User: Which surface of the lambda repressor-like protein PtxR, from Gammaproteobacteria, does this antibody Fv cover?

Target: MSQNIFELFTDDPVEFNMKHLKAQLFMVLITLIRQKGWNQATAAHELSITKPRMSNLFKGYLDKFSIDALLHMLVRIGYKVDADFDPENKALPLVINLKKAML

Starting Fv: VH: EVQLVQSGAEVKKPGSSVKVSCKASGYTFTGPAMNWVRQAPGQGLEWMGEINPFVGLPFYAQKFQGRVTITADKSTSTAYMELSSLRSEDTAVYYCARDDYDDDDDEEREYWGQGTTVTVSS VL: DIQMTQSPSSLSASVGDRVTITCRISENDDSELAWYQQKPGKAPKLLIYAADKLVDGVPSRFSGSGSGTDFTLTISSLQPEDFATYYCQHYDLGIWTFGQGTKLEIK

This is the structural model for those sequences.
Amino acid sequence: MSQNIFELFTDDPVEFNMKHLKAQLFMVLITLIRQKGWNQATAAHELSITKPRMSNLFKGYLDKFSIDALLHMLVRIGYKVDADFDPENKALPLVINLKKAML
Amino acid sequence: EVQLVQSGAEVKKPGSSVKVSCKASGYTFTGPAMNWVRQAPGQGLEWMGEINPFVGLPFYAQKFQGRVTITADKSTSTAYMELSSLRSEDTAVYYCARDDYDDDDDEEREYWGQGTTVTVSS
Amino acid sequence: DIQMTQSPSSLSASVGDRVTITCRISENDDSELAWYQQKPGKAPKLLIYAADKLVDGVPSRFSGSGSGTDFTLTISSLQPEDFATYYCQHYDLGIWTFGQGTKLEIK
Repeated sequence: MSQNIFELFTDDPVEFNMKHLKAQLFMVLITLIRQKGWNQATAAHELSITKPRMSNLFKGYLDKFSIDALLHMLVRIGYKVDADFDPENKALPLVINLKKAML
Repeated sequence: EVQLVQSGAEVKKPGSSVKVSCKASGYTFTGPAMNWVRQAPGQGLEWMGEINPFVGLPFYAQKFQGRVTITADKSTSTAYMELSSLRSEDTAVYYCARDDYDDDDDEEREYWGQGTTVTVSS
Repeated sequence: DIQMTQSPSSLSASVGDRVTITCRISENDDSELAWYQQKPGKAPKLLIYAADKLVDGVPSRFSGSGSGTDFTLTISSLQPEDFATYYCQHYDLGIWTFGQGTKLEIK
């Protein structure tokens, strides 16, 4: 038995992994937006969201955004999501990549 | 019912570092970003930087870039601000502050710590 | 970097007076302008957010107005507890910028 079985059941594995992915996407989005040097009005315009919603992103309100919405914003700033599938790799059969979009 | 409780007053020598803690209670530490603001005696308010504890991404005011380190510990619901290479001009009250805006009911709630006095003297 | 200028830097007034404090921003997004009250030895207290929205529990004698680059805090009938220092504050993608403050003193 690991440490304490009730500690293993305090977090829903689905909820934990989805929140973890959201946090990673927030970090990526915030970093990429800051690298653009935009102010809040410009960032909101470029991402086609409202200024209050831009503020919620930077303040880290994870529950106000779906993963779909976060990916949509990444596409709007010039990135795409690609999957590399290798069924022969039992430990790592799928890699999801975020890449700068090409013409 | 969010409360922010900061560590006690500190007296430091020039050239040393200070680390101020800010403990959140009320079960929402991993919510919106925690900010640090200081105020020198008789002076105005000066923003130093922020961290979102769940995202784990600090962001610093340009004036303090290179001297300030802001961290968070989710397991203890505590944020930290460390300022290095202290000078007498760093003598101030240091505050942590957190914004809890709910756009569903358009109600702004903001919480401030009680302040931590840091005195830098020879 | 946003430049913020409050006027006046200090003001003497009597109980019952109407008081106006202004804040000018070098360029702008008016949806992210706030006003704070600070009494000696205490943390700042948020009064007004989003330029004109009153925080719950703040007396209705406080109001905010303005847009673009020019913003105003008004106290319609000054009370003894209103003698304090007032700050405007702007938020832009995580950056907080404060005005230099306006000290409101009893006459």

Advisor: It covers a mostly helical face, where hydrophobic Phe26, Ile30 and Phe58 lie among basic Arg34, Lys59 and Lys64. Binder residues carry a VH or VL label, all others are the target's, and numbering is sequential along each chain. Every structure and outcome here is predicted, with no binding measurements involved.

User: What does VL Leu93 to Phe do in the first round?

Advisor: This CDR-L3 leucine nestles against Asn39, Gln40, Met54 and Phe58. The substitution is predicted to be severely damaging. No reliable binding mode emerges, perhaps because the ring is too bulky for the site. The starting design remains the baseline.

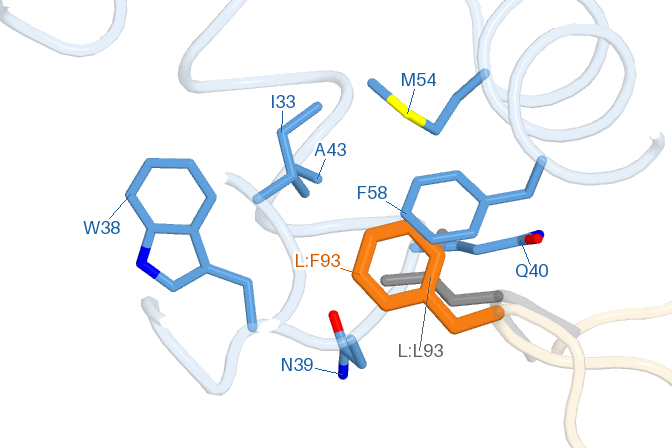
VL Leu93 to Phe near Gln40, Met54 and Phe58, with the old side chain gray, the new one orange and target residues blue. The close-ups each come from a single predicted structure, whose polar contacts are dashed; the text counts only contacts that most of the models share.

User: And VH Asp99 to Ser?

Advisor: The aspartate, in CDR-H3, forms a salt bridge with Lys59. Serine is predicted to boost binding and joins the baseline. It only grazes Tyr61, but VH Glu108 now hydrogen-bonds to that ring and VH Asp106 takes over the Lys64 salt bridge from VH Asp103. VH Asn52 loses its bond to the Lys59 backbone. The gain may come from the loop settling differently.

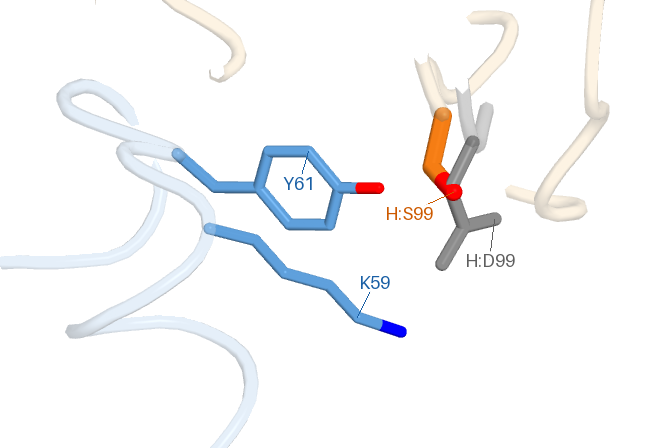
VH Asp99 to Ser, with Lys59 and Tyr61.

User: What about VH Glu50 to Lys?

Advisor: This CDR-H2 glutamate pairs with Arg34. Reversing its charge is predicted to diminish binding sharply, so glutamate stays. The Fv can no longer be placed with confidence, probably because an attraction becomes a repulsion.

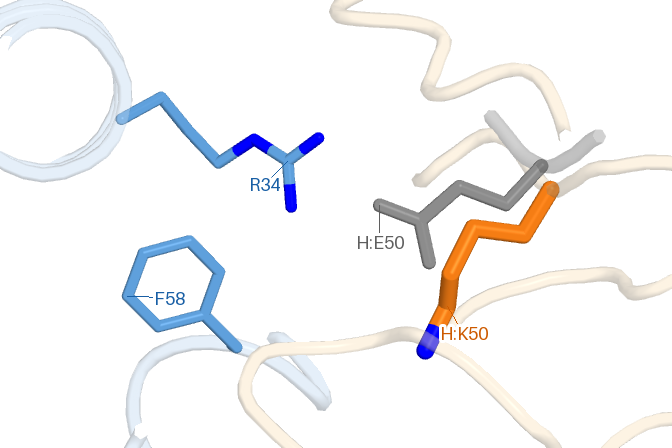
VH Glu50 to Lys, with Arg34 and Phe58.

User: VH Phe59 to Gly?

Advisor: The CDR-H2 ring lies against Arg34. Its removal is predicted to be deleterious and is not kept. Glycine hardly reaches the arginine, which likely benefits from a flat surface to rest on.

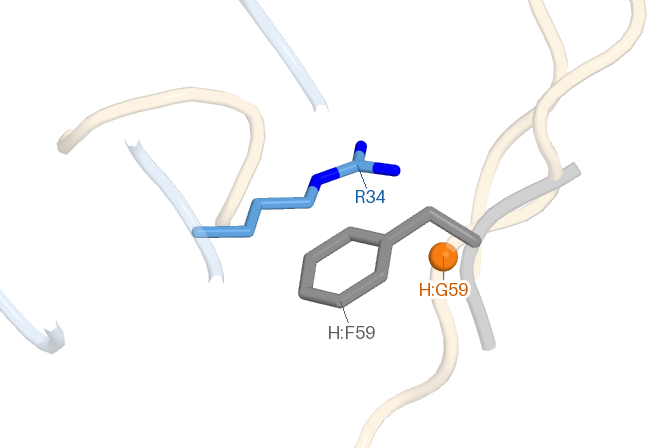
VH Phe59 to Gly beside Arg34.

User: How does VH Asn52 to Tyr fare?

Advisor: In the baseline, this CDR-H2 asparagine only brushes Lys59 and Gly60. Tyrosine is predicted to be beneficial and is carried forward. It contacts Phe26, Phe58 and Gly60 and hydrogen-bonds to the Phe58 backbone, while VH Phe54 gains Phe26 and VH Val55 gains Ala23. The ring seems to fill hydrophobic space that asparagine leaves open.

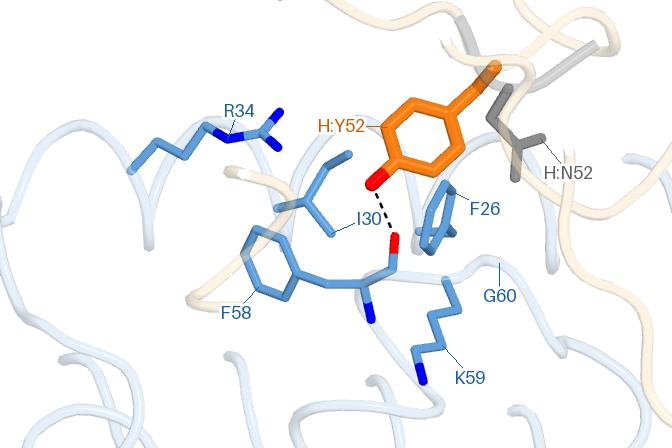
VH Asn52 to Tyr among Phe26, Phe58 and Gly60.

User: VH Thr30 to Pro?

Advisor: The threonine, in CDR-H1, touches Phe9. Proline is predicted to be neutral, leaving the baseline unchanged. It makes no lasting target contact, suggesting that the Phe9 contact contributes little.

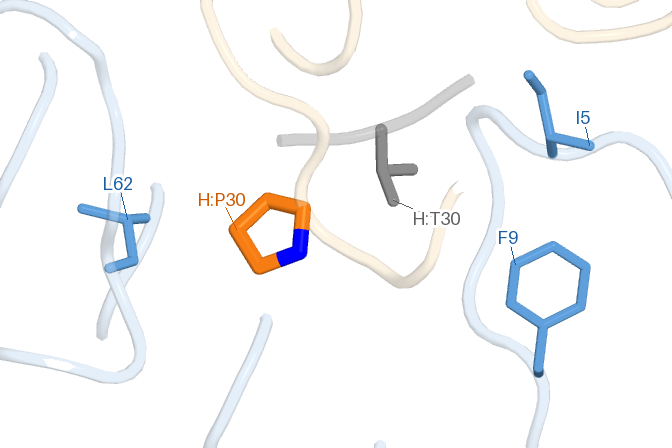
VH Thr30 to Pro, with Ile5, Phe9 and Leu62.

User: What happens with VH Tyr101 to Ile?

Advisor: This CDR-H3 tyrosine leans on Tyr61 and Lys64. The substitution is predicted to be tolerated, though it is not adopted. Isoleucine touches the same pair, so an aromatic ring appears unnecessary.

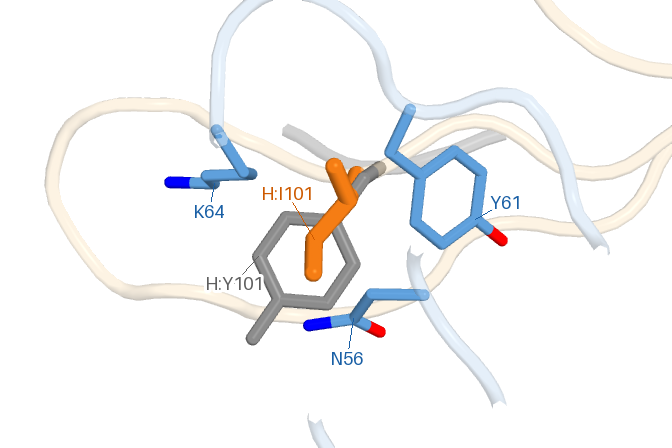
VH Tyr101 to Ile near Tyr61 and Lys64.

User: And VH Pro32 to Trp?

Advisor: The CDR-H1 proline sits against Tyr61. Tryptophan is predicted to diminish binding, and proline remains. The indole reaches Lys59 as well as Tyr61, and VH Ser99 gains a bond to Lys59. However, VH Tyr101 trades Tyr61 and Lys64 for Pro52, and VH Glu108 loses its hydrogen bond to Tyr61. Disturbing CDR-H3 plausibly costs more than the new contacts return.

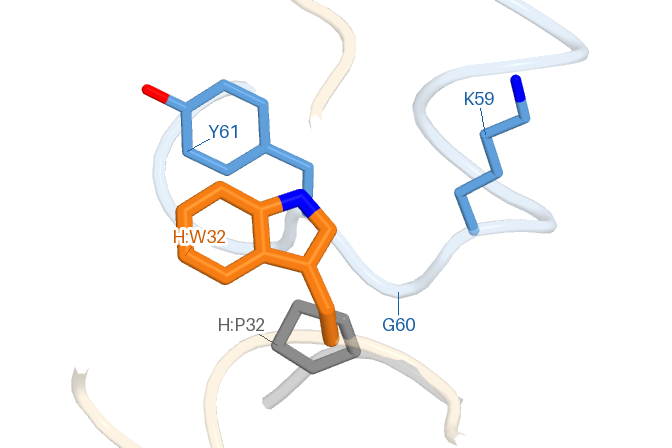
VH Pro32 to Trp, with Lys59, Gly60 and Tyr61.

User: What of a round combining VH Ala33 to Gln, VL Ser31 to Pro and VL Leu93 to Pro?

Advisor: VH Ala33 shares a backbone hydrogen bond with Lys59, and VL Ser31 skims Lys51. VL Leu93, besides its packing, bonds through its backbone to Arg34 and Gln40. The combination is predicted to be damaging and is dropped. The glutamine adds a bond to the Phe58 backbone and VL Pro31 still skims Lys51, but VL Pro93 loses both hydrogen bonds and touches only Asn39 and Phe58. That loss is a plausible cause, although no substitution is isolated.

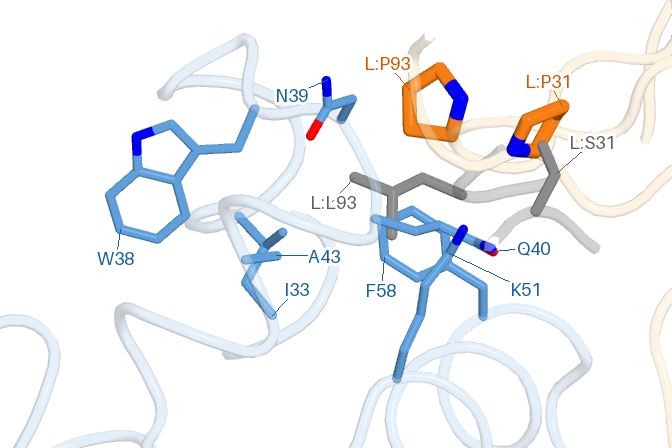
VL Leu93 to Pro and VL Ser31 to Pro, with Asn39, Gln40, Lys51 and Phe58.

User: VL Tyr91 to Gly?

Advisor: This CDR-L3 tyrosine contacts Ser55 and Lys59 and bonds to the backbones of Phe58 and Lys59. Glycine is predicted to be neutral, so the baseline stands. Only a faint contact with Gln40 is seen, and the contacts do not explain why the loss costs so little.

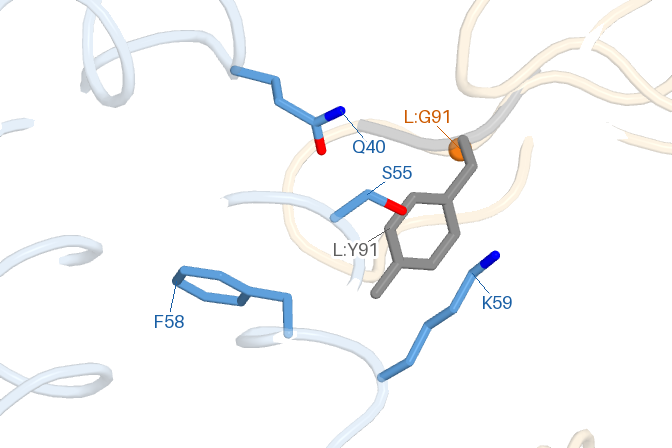
VL Tyr91 to Gly, with Gln40, Ser55, Phe58 and Lys59.

User: How about VH Asp106 to Ile, VH Glu108 to Tyr and VL Gly94 to Trp together?

Advisor: VH Asp106 pairs with Lys64, VH Glu108 engages Lys59 and Tyr61, and VL Gly94 lies just within reach of Arg34 and Phe58. This set is predicted to be strongly deleterious, and none of it is kept. Both salt bridges vanish, the tryptophan presses against Ile30, Ile33, Arg34 and Phe58, and the Fv shifts, losing the bond from VL Leu93 to Gln40. Lost charge pairing, added bulk or both could be responsible.

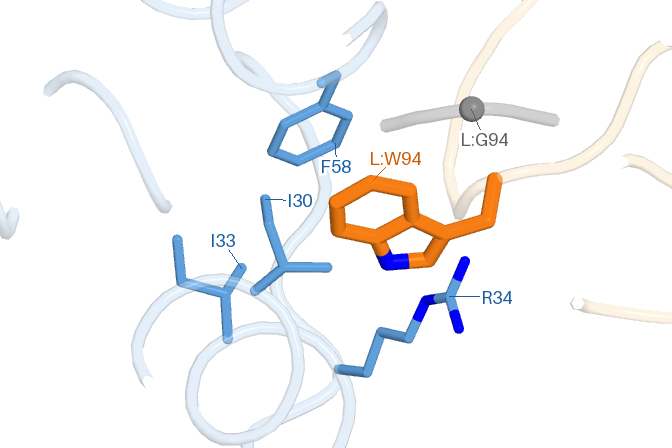
VL Gly94 to Trp, with Ile30, Ile33, Arg34 and Phe58.

User: VL Leu93 to Ile?

Advisor: The baseline leucine touches Asn39, Gln40, Ala43, Met54 and Phe58. Its isomer is predicted to be tolerated, without displacing it. Isoleucine packs against just Gln40 and Phe58 but preserves the backbone bonds to Arg34 and Gln40, which may matter more.

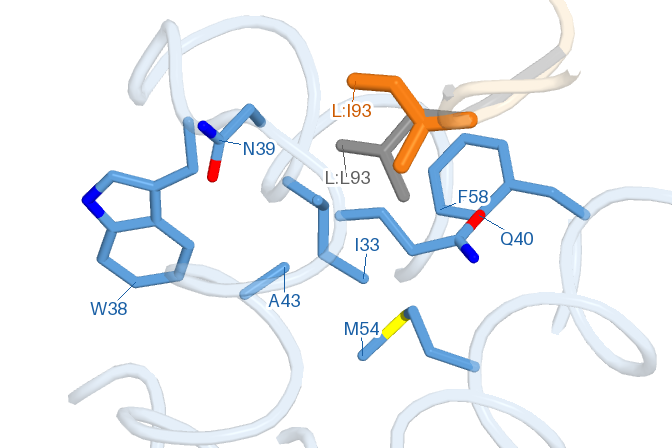
VL Leu93 to Ile near Gln40, Met54 and Phe58.

User: And VL Tyr91 to Lys?

Advisor: The tyrosine again starts out against Ser55 and Lys59. Predicted binding is essentially unchanged, as is the baseline. The new lysine puts a positive charge close to Lys59 with no evident penalty, perhaps because both side chains are flexible.

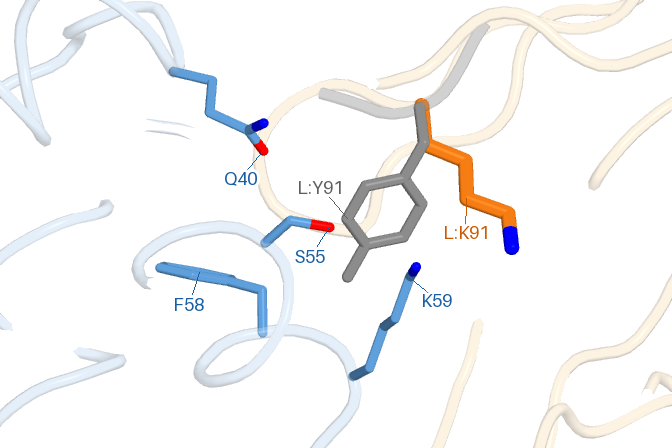
VL Tyr91 to Lys near Ser55 and Lys59.

User: What does VL Leu93 to Val do?

Advisor: Leucine reaches across to Ala43 and Met54. Shortening it is predicted to be neutral, and leucine stays. Valine gives up those contacts but holds Asn39, Gln40, Phe58 and both backbone bonds, so a modest aliphatic side chain appears sufficient.

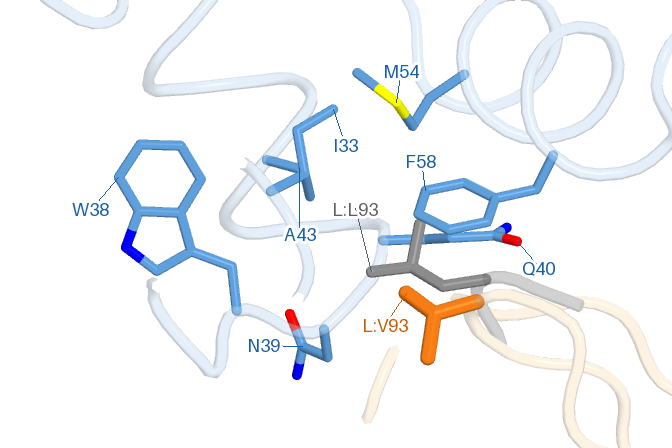
VL Leu93 to Val near Asn39, Gln40 and Phe58.

User: VH Tyr52 to Thr?

Advisor: The tyrosine lies among Phe26, Phe58 and Gly60. Threonine is predicted to diminish binding greatly and is discarded. It has no stable target contact, presumably being too short to supply either the packing or the bond to the Phe58 backbone.

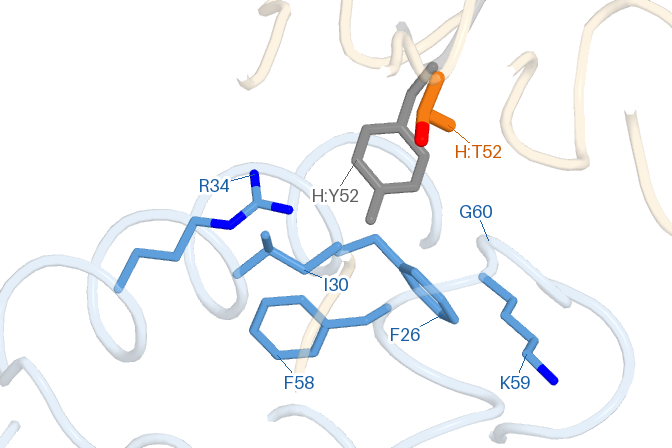
VH Tyr52 to Thr, with Phe26, Phe58 and Gly60.

User: How about VH Phe54 to Pro?

Advisor: This CDR-H2 ring covers Ala23, Phe26 and Leu62. Proline is predicted to be tolerated, with the baseline staying as it is. It merely grazes Ala23, so the ring's packing seems dispensable, for reasons the contacts leave unclear.

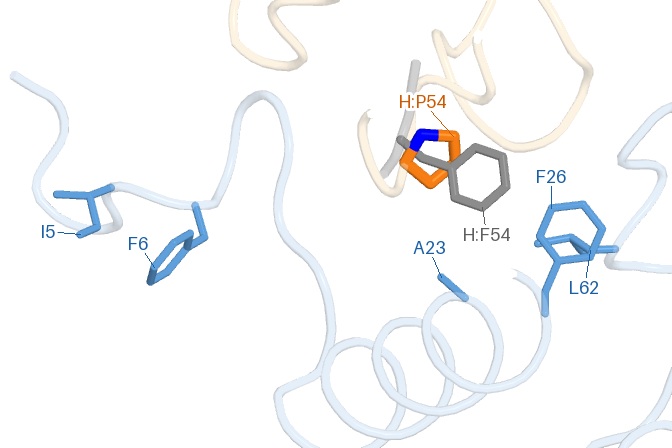
VH Phe54 to Pro, with Ala23, Phe26 and Leu62.

User: VL Asp92 to Leu?

Advisor: The CDR-L3 aspartate touches Asn39 and hydrogen-bonds to the Gln40 backbone. Replacing it is predicted to be deleterious, so it is retained. Leucine contacts both residues, but its side chain cannot form that bond, the likely source of the penalty. VL Leu93 also loses Asn39.

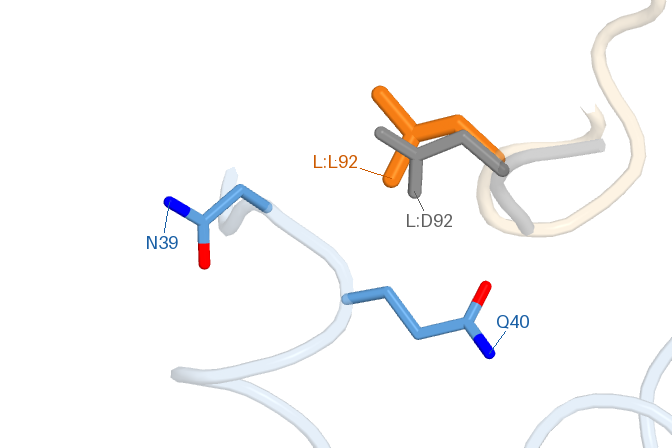
VL Asp92 to Leu beside Asn39 and Gln40.

User: What about VH Phe29 to Lys, VH Phe59 to Tyr and VH Glu108 to Pro together?

Advisor: VH Phe29 lightly touches Ile5 and Phe9, VH Phe59 rests on Arg34, and VH Glu108 bonds to Lys59 and Tyr61. The trio is predicted to be advantageous and becomes the baseline. VH Lys29 forms a salt bridge with Asp63, VH Tyr59 stays on Arg34, and VH Pro108 has no persistent contact. VH Ala24 and VH Tyr27 pick up Ile5 as VH Lys74 releases it, and VH Ala24 also meets Phe6. These gains may outweigh the glutamate's lost bonds, but no single substitution can take the credit.

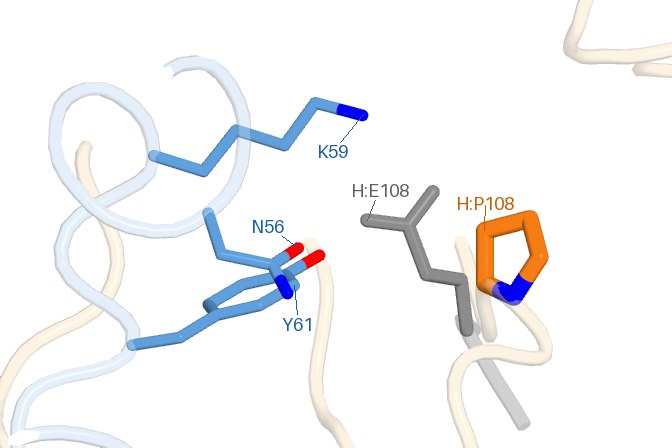
VH Glu108 to Pro, with Asn56, Lys59 and Tyr61.

User: Which design is best overall?

Advisor: The best carries VH Phe29 to Lys, VH Asn52 to Tyr, VH Phe59 to Tyr, VH Asp99 to Ser and VH Glu108 to Pro, with VL unchanged. It is predicted to bind far better than the start, through a confidently modelled interface.

Final Fv: VH: EVQLVQSGAEVKKPGSSVKVSCKASGYTKTGPAMNWVRQAPGQGLEWMGEIYPFVGLPYYAQKFQGRVTITADKSTSTAYMELSSLRSEDTAVYYCARSDYDDDDDEPREYWGQGTTVTVSS VL: DIQMTQSPSSLSASVGDRVTITCRISENDDSELAWYQQKPGKAPKLLIYAADKLVDGVPSRFSGSGSGTDFTLTISSLQPEDFATYYCQHYDLGIWTFGQGTKLEIK

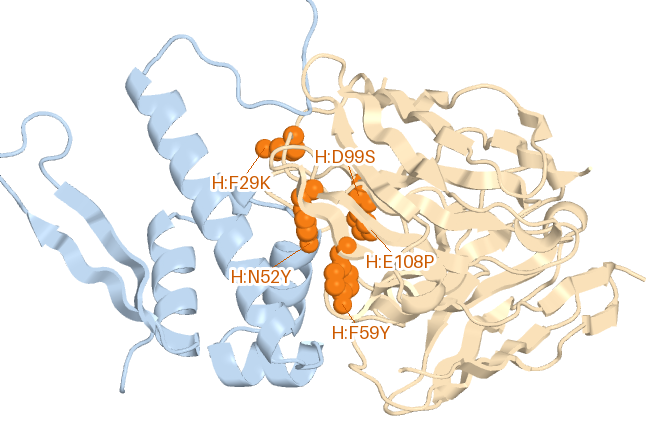
The whole final complex, with PtxR pale blue, the Fv pale orange and the substituted side chains as orange spheres.

User: What does this target want from a binder?

Advisor: The predictions favor tyrosine at VH 52, reaching Phe26 and Phe58, along with an acid at VH 50 and an aromatic ring at VH 59 to hold Arg34. Around Gln40, they favor a hydrogen-bond acceptor such as aspartate at VL 92 and leucine, isoleucine or valine at VL 93. Serine is preferred to aspartate at VH 99, while a lysine at VH 29 facing Asp63 has support only in combination. VH 30, VH 54, VH 101 and VL 91 appear more forgiving.

They disfavor a positive charge at VH 50, short side chains at VH 52 or VH 59, a hydrophobic replacement at VL 92, and large rings at VH 32 or VL 93.